A nanobody against a DUF1488 domain protein

The binder covered a surface made mostly of beta strands and their adjoining loops, where lysine and arginine side chains lay among exposed aromatic rings and some acidic groups. The target was a DUF1488 domain-containing protein from Hyphomicrobiales, possibly just one domain of it, and the binder was a 122-residue nanobody. All structures and outcomes here were computed, and no affinity was measured.

Target sequence: MMAISFPNTSRSYDPLKRCVRFWGYDSTFEISFYLAEDALQKFSPQPQMDEAVSLSVFDGNRKRIERAAHAAYERQRRSFYMLSKADF

Starting nanobody sequence: QVQLQESGGGLVQAGGSLRLSCAVSGSIFNINLMGWYRQAPGKQREFVASITSGGSTNYRDSVKGRFTISRDNAKNTVYLQMNSLKPEDTAVYYCNAEKRVGYRSLDVDDYWGQGTQVTVSS

Modelled complex:
């Protein structure tokens, strides 16, 4: 019923965790998501995934990523999720 | 500043157990997420487990059911109980803490420990 929403397009890259951070909201509650590099590689295989490439691949697949985040939230309500290639 | 000190690593036979500890000290307010990452030689660092301040946990699929992350707020310590260890779990394990330093979710400081070696022999 009440779905998580992604009202802003903010995201950031974490080079040590090799992931892209993004956020959704359930009402006023902020829900944190990390998208692991293996998911980015699944979307667009690259010989190297620096920040610029990772964010570009994220932005080009945002709708797909948000659908997976929504599905994860519907399965189990949490405040943080690590999404990997297995979630796509 | 936040300091993280891992302990509990070592050599163990496959099928065995280890418990990693991560002691947190310093300016610990607004630490909203703690976790464990690991890195094997020649491989990229990878997520293992995380726990939020509210107690919600996440696990890498390959460790679900074998590893349990927990926290003891009185001791400011996060644990990783590692059971049914496999040679593929061999890595340096790093503790991570995220501290919120502003109003926005992007405004976090990341802190990392020096790592603790876990070696699982067959």
């Amino acid at each position: 019923m009440m779905a998580i929403s992604f009202p802003n397009t903010s995201r950031s890259y974490d080079p040590l965790k090799r992931c892209v951070r993004f956020w959704g909201y359930d009402s006023t509650f902020e829900i944190s998501f990390y998208l692991a590099e293996d998911a980015l590689q699944k979307f667009s295989p690259q010989p190297q995934m620096d920040e610029a490439v990772s964010l570009s691949v994220f932005d080009g697949n945002r709708k797909r990523i948000e659908r997976a985040a929504h599905a994860a939230y519907e399965r189990q309500r949490r405040s943080f999720y690590m999404l990997s290639k297995a979630d796509f | 500043q936040v300091q993280l000190q891992e302990s509990g690593g070592g050599l163990v036979q496959a099928g065995g157990s280890l418990r990693l500890s991560c002691a947190v000290s310093g300016s610990i307010f607004n630490i909203n997420l703690m976790g464990w990452y690991r890195q094997a030689p020649g491989k990229q660092r990878e997520f293992v487990a995380s726990i939020t301040s509210g107690g919600s946990t996440n696990y890498r699929d390959s460790v679900k059911g074998r590893f349990t992350i927990s926290r003891d707020n009185a001791k400011n310590t996060v644990y990783l109980q590692m059971n049914s260890l496999k040679p593929e779990d061999t890595a340096v394990y790093y503790c991570n803490a995220e501290k919120r330093v502003g109003y926005r979710s992007l405004d976090v400081d990341d802190y990392w420990g020096q790592g603790t070696q876990v070696t699982v022999s067959s």

Numbering is sequential along each chain and follows no antibody scheme. In the starting model, the binder's CDR3 loop faced the target's K17, R21, W23, E30 and Y34, while CDR1 and CDR2 met the target's R78 and F80. The nanobody framework also reached the target's L16, K17, R18 and M82. Each mutant carried one replacement in the binder and was compared with the reference, meaning the best design up to that point. The starting design was the first reference.

1. E98Y, in CDR3, was predicted to bind much worse. The glutamate had formed salt bridges with the target's K17 and R21 and a hydrogen bond with its Y34. With tyrosine, the complex could not be modelled reliably, so no new contacts could be read. A bulky, neutral ring was probably a poor substitute for a carboxylate next to these positive charges.

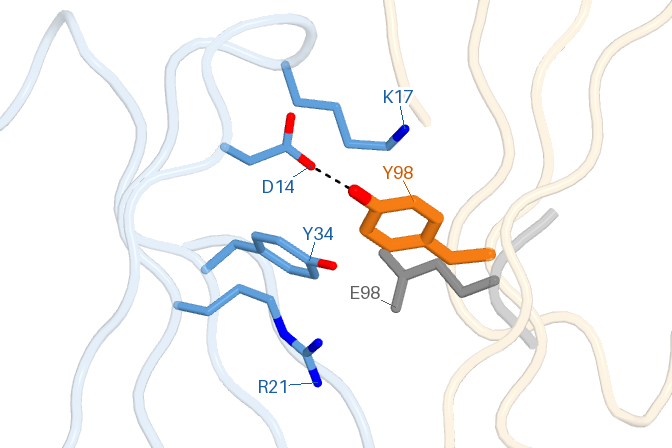
E98Y beside target D14, K17, R21 and Y34, with the old side chain in gray, the new one in orange and target residues in blue. Each close-up shows one of several predicted models, with close polar atoms joined by dashes; a bond that most other predictions lack is treated as absent in the text.

2. L33A, in CDR1, gave a large predicted loss. Leucine had rested against the ring of the target's F80, and the alanine mutant had no dependable placement on the target. Shortening the side chain to a methyl group presumably removed nonpolar contact that helped seat the binder.

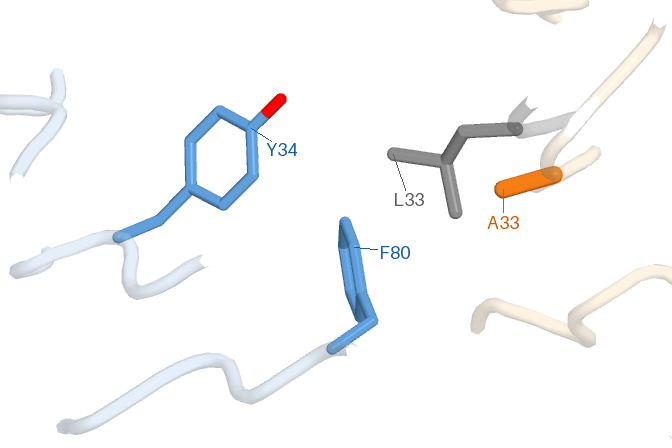
L33A with target Y34 and F80.

3. For E98Q, predicted affinity was far lower, and the binding arrangement became uncertain. Glutamine keeps nearly the shape of glutamate and can still form hydrogen bonds, but it cannot form salt bridges with the target's K17 and R21. Together with the tyrosine result, this suggested that the negative charge itself mattered.

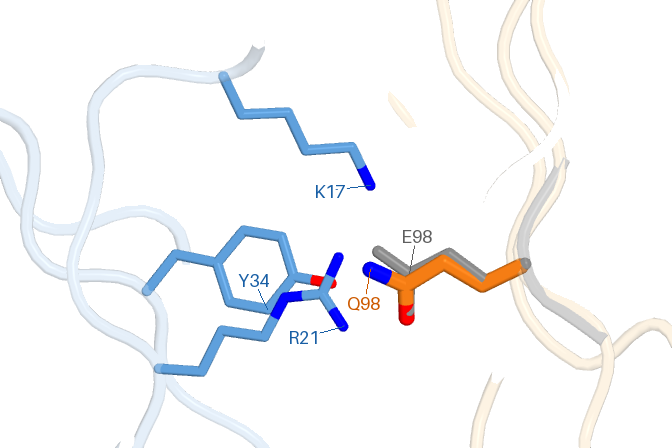
E98Q laid onto the earlier design's pose, with target K17, R21 and Y34.

4. L106E, in CDR3, was predicted to bind better. Leucine had lain against the target's W23, and glutamate kept that contact, as a charged side chain can do through its methylene groups. The neighboring binder residue S105 gained a hydrogen bond to the target's Y25. The benefit may therefore have come from a small adjustment of the loop. This mutant became the reference.

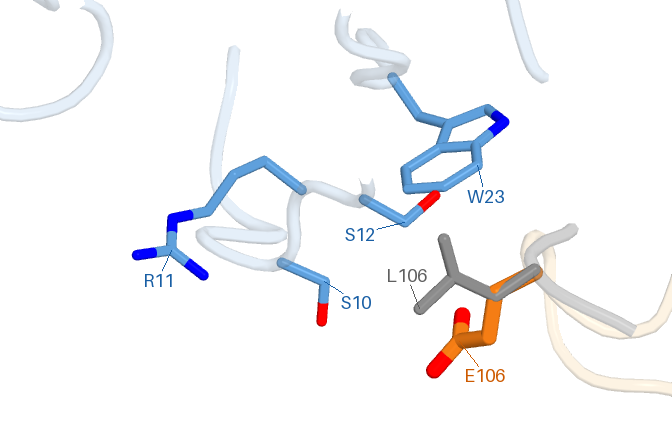
L106E with target S10, R11, S12 and W23.

5. L33F was computed to be strongly unfavorable. Leucine's contact with the target's F80 might seem to invite a second aromatic ring, but no trustworthy complex emerged. Since alanine had also fared badly, the site appeared to need a particular size and shape, which a broad, rigid ring did not supply.

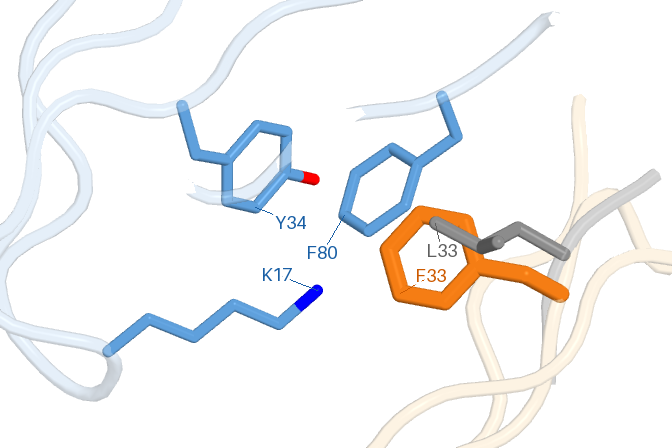
L33F with target K17, Y34 and F80.

6. D109E, in CDR3, left predicted affinity about the same. Neither the aspartate nor the glutamate made a persistent contact with the target. Adding a methylene group while keeping the charge evidently mattered little at such a position, and the replacement was not kept.

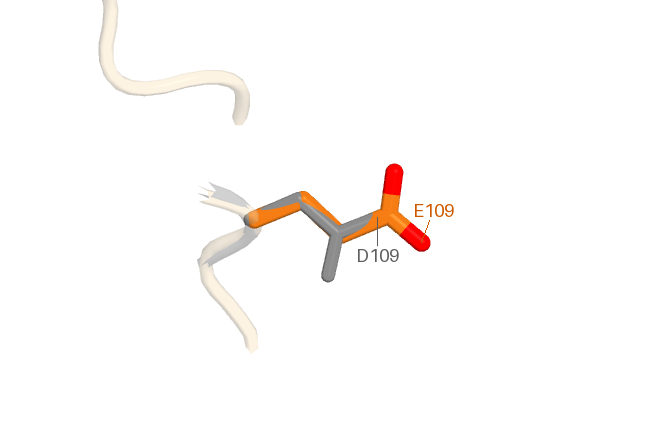
D109E, with no target residue close enough to be drawn.

7. R100M, also in CDR3, brought a predicted loss. In the reference, the arginine formed a salt bridge with the target's E30, whereas methionine found no lasting partner. Binder S105 also lost its hydrogen bond to the target's Y25. Binder N58 and E98 gained close contacts with the target's M82 and K17, respectively, but these apparently did not make up for the missing polar interactions.

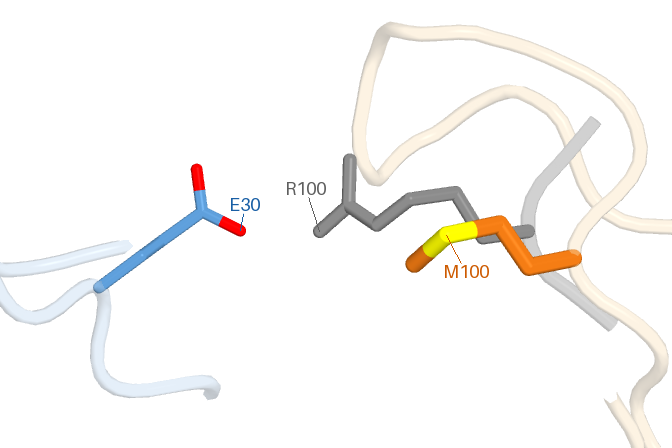
R100M with target E30.

8. S105T, in CDR3, was predicted to bind worse. Serine had touched the target's W23 and formed hydrogen bonds with Y25 and E30. Threonine lay against E30 and kept that bond, but lost the contacts with W23 and Y25, and binder R100 lost its salt bridge to E30. The extra methyl group probably disturbed a closely fitted polar network.

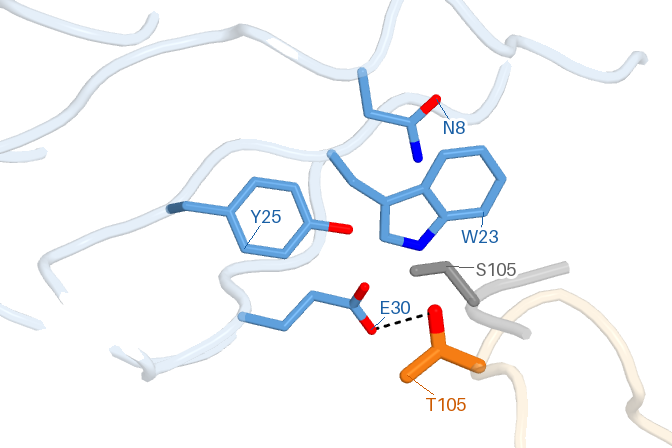
S105T with target N8, W23, Y25 and E30.

9. With L33K, predicted affinity was much lower, and the binder's position on the target was unresolved. Lysine has a long aliphatic stem, but it lacks leucine's branch and ends in a charge. It was likely ill suited to the nonpolar contact that leucine had made with the target's F80.

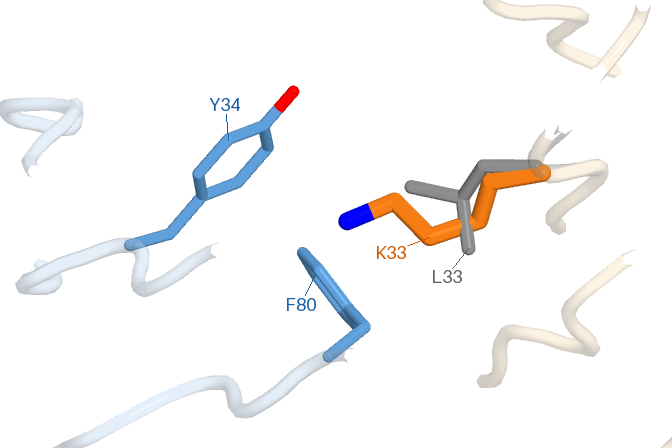
L33K laid onto the earlier design's pose, with target Y34 and F80.

10. V108D, in CDR3, was computed to be unfavorable. Valine had only grazed the target's R21, and aspartate did the same, forming no salt bridge despite its opposite charge. Meanwhile, binder S105 exchanged its hydrogen bond to the target's Y25 for one to W23. A shift in the loop may explain the result, and simply placing an acid near an arginine did not create an ion pair.

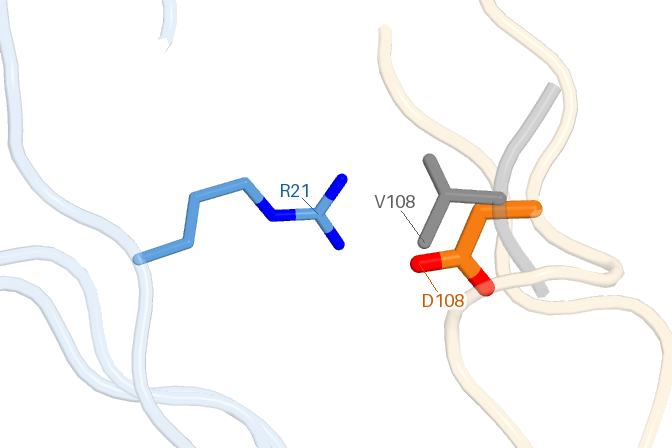
V108D with target R21, the old binder laid onto the new pose.

11. R100P led to a large predicted loss, with no credible model of the complex. Like methionine, proline could not keep arginine's salt bridge to the target's E30. It also restricts the backbone and lacks an amide hydrogen, so a distorted CDR3 could explain why it cost more.

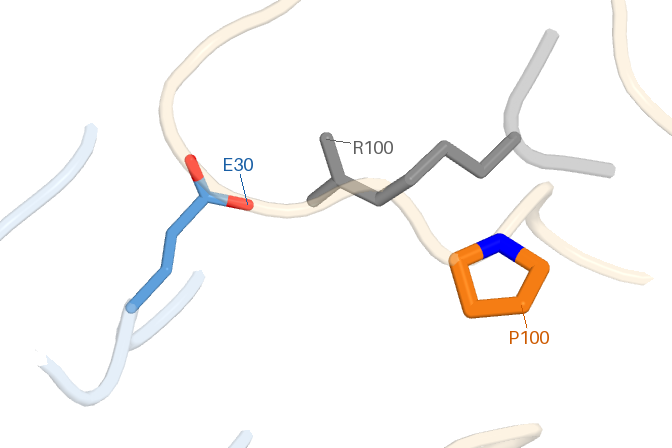
R100P with target E30.

12. L33G was predicted to bind far worse. Glycine left no side chain to meet the target's F80, and the mutant could not be placed with any certainty. Smaller, aromatic and charged replacements had now all fared badly, which pointed to a need for leucine's branched, nonpolar shape.

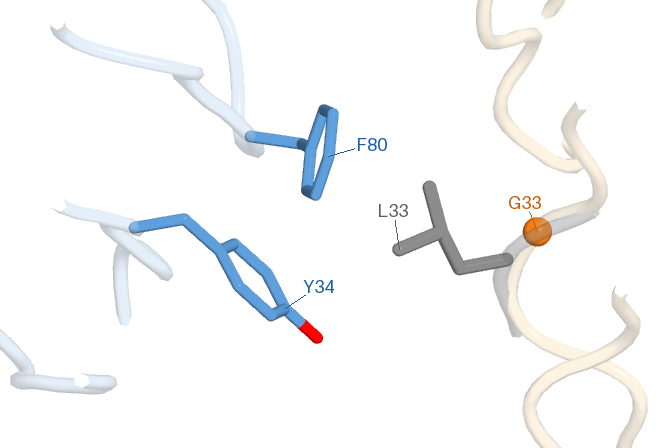
L33G with target Y34 and F80.

13. For N96L, at the base of CDR3, predicted affinity was lower. Asparagine had made a hydrogen bond with the target's K17. Leucine, which is similar in size, still touched that lysine but offered no oxygen to accept the bond. The lysine's charged tip seemed to prefer a polar partner here.

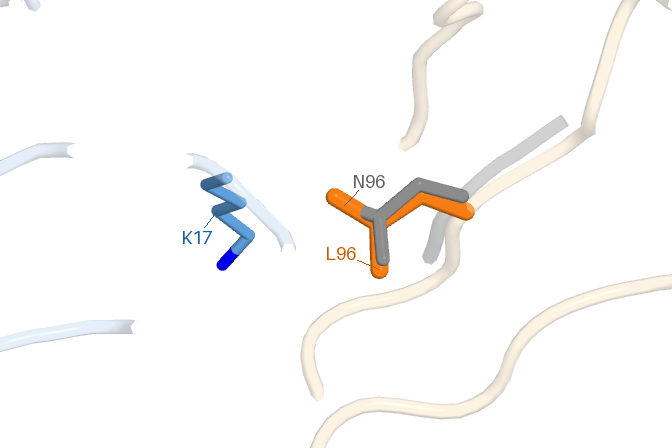
N96L with target K17.

14. D110K, in CDR3, was computed to be highly unfavorable. Aspartate had formed a salt bridge with the target's K17 while sitting near the like charge of the target's D14. Reversing the charge could in principle have made D14 a partner, but the mutant yielded no reliable complex. Losing the attraction to K17, and perhaps repelling it, probably outweighed any such benefit.

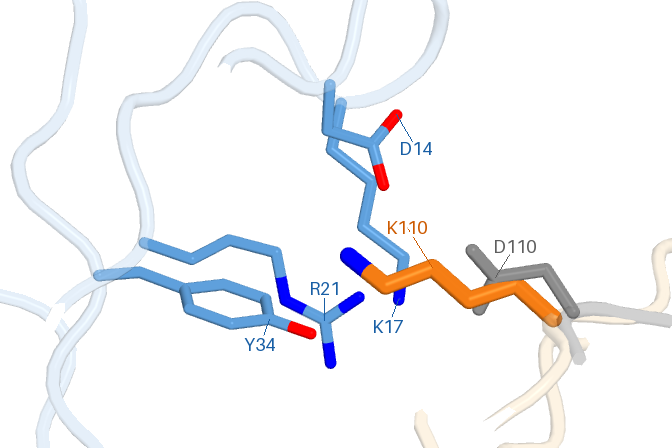
D110K laid onto the earlier design's pose, with target D14, K17, R21 and Y34.

15. D110L also produced a large predicted loss and left the binding mode in doubt. Leucine would remove the repulsion from the target's D14 without adding a positive charge, yet it too gave up the salt bridge to K17. Both mutants at this position thus suggested that the bridge was worth more than the nearby like charge cost.

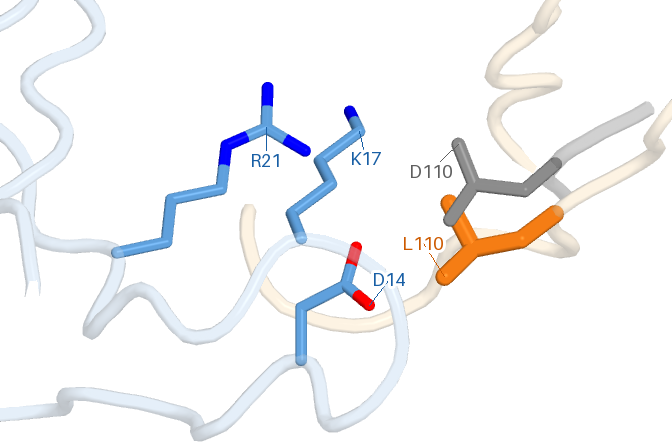
D110L with target D14, K17 and R21.

16. R100Y was predicted to bind worse. In place of arginine's salt bridge to the target's E30, tyrosine made only glancing contact with E30 and S32. As with methionine, the hydrogen bond from binder S105 to the target's Y25 disappeared. The arginine may therefore have both paired with E30 and helped hold this stretch of CDR3 in position.

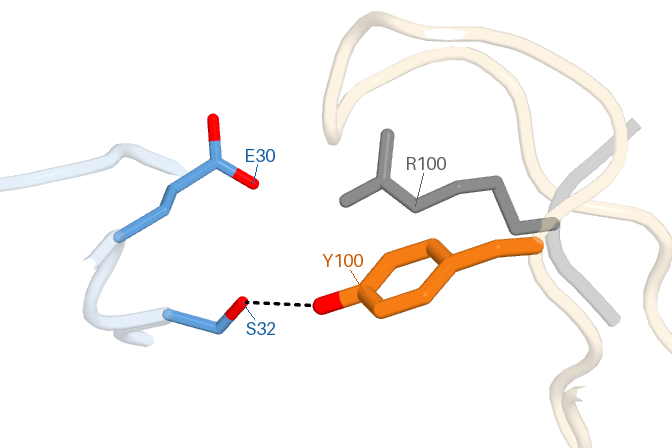
R100Y with target E30 and S32.

17. N58G, in CDR2, made no clear difference to predicted affinity. Asparagine had formed hydrogen bonds with the target's R78 and the backbone of F80, and had also leaned on F80. Glycine merely brushed R78, but binder L33 gained contact with the target's Y34, and binder F47 with F80. Better nonpolar packing may have offset the lost bonds. The reference stayed as it was.

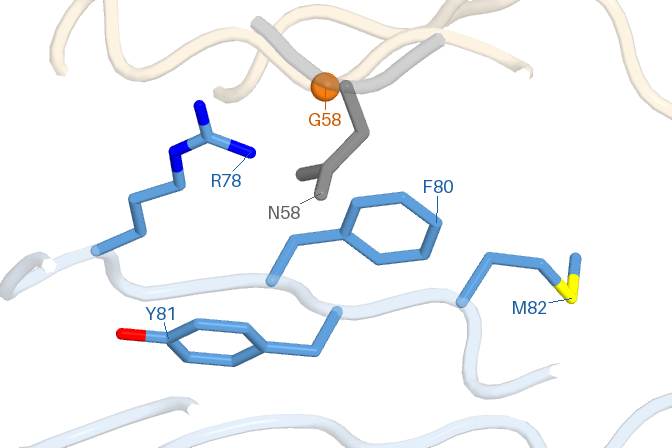
N58G with target R78, F80, Y81 and M82.

18. With N96R, predicted affinity was far lower, and no convincing complex was obtained. Arginine replaced the hydrogen-bond partner of the target's K17 with a longer, positively charged group. Crowding and repulsion could explain why this cost more than leucine, which had only given up the bond.

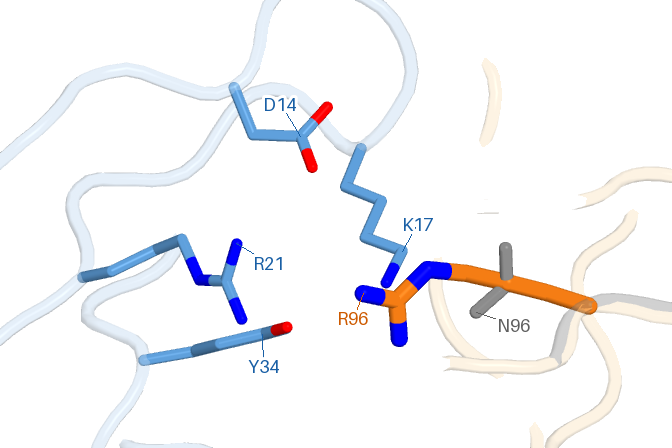
N96R laid onto the earlier design's pose, with target D14, K17, R21 and Y34.

19. S50G, in CDR2, gave a large predicted gain. Serine had pressed against the target's F80, whereas glycine hardly reached it. Binder F47 and T52 now closed against F80, and binder L33 gained contact with the target's Y34. Removing the small polar side chain probably let the ring settle among its neighbors. N58G had produced similar packing, but at the price of asparagine's hydrogen bonds. S50G was carried forward.

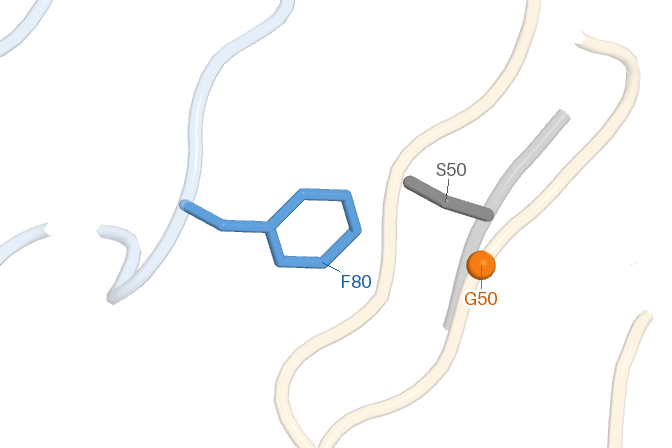
S50G with target F80.

The best design overall combined L106E and S50G. It was predicted to bind much better than the starting nanobody, although its modelled interface was only moderately confident.

Final nanobody sequence: QVQLQESGGGLVQAGGSLRLSCAVSGSIFNINLMGWYRQAPGKQREFVAGITSGGSTNYRDSVKGRFTISRDNAKNTVYLQMNSLKPEDTAVYYCNAEKRVGYRSEDVDDYWGQGTQVTVSS

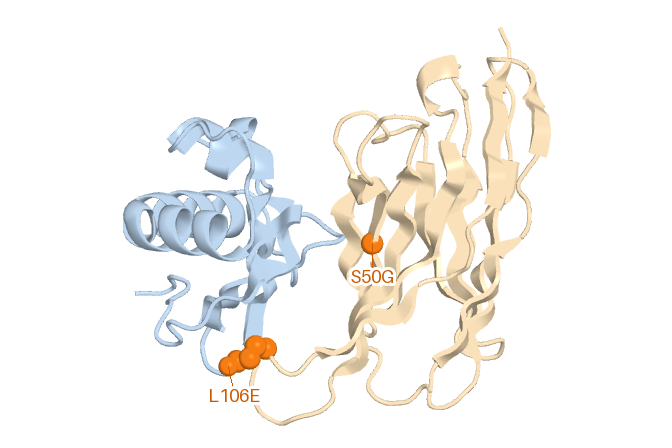
The whole final complex, with the target in pale blue, the binder in pale orange and the side chains that differ from the start as orange spheres.

At the target's K17 and R21, the predictions favored acidic and polar partners: binder E98 pairing with both, D110 pairing with K17, and N96 offering K17 a hydrogen bond. Removing either acid or making position 96 nonpolar or positive was disfavored. Framework residues Y37 and W112 also lay against K17, and Q44 bonded to the target's R18, but these positions were never varied.

Around the target's W23, Y25 and E30, the predictions favored arginine at binder position 100, serine's small hydroxyl side chain at 105, and glutamate over leucine at 106. Neutral residues at 100, especially proline, a branched side chain at 105 and aspartate at 108 were changes to avoid.

At the target's F80, the predictions favored a close nonpolar fit with room for the ring. That meant leucine at binder position 33, with neither a smaller, an aromatic nor a charged substitute, and glycine at 50, which appeared to let F47 and T52 close around the target's phenylalanine.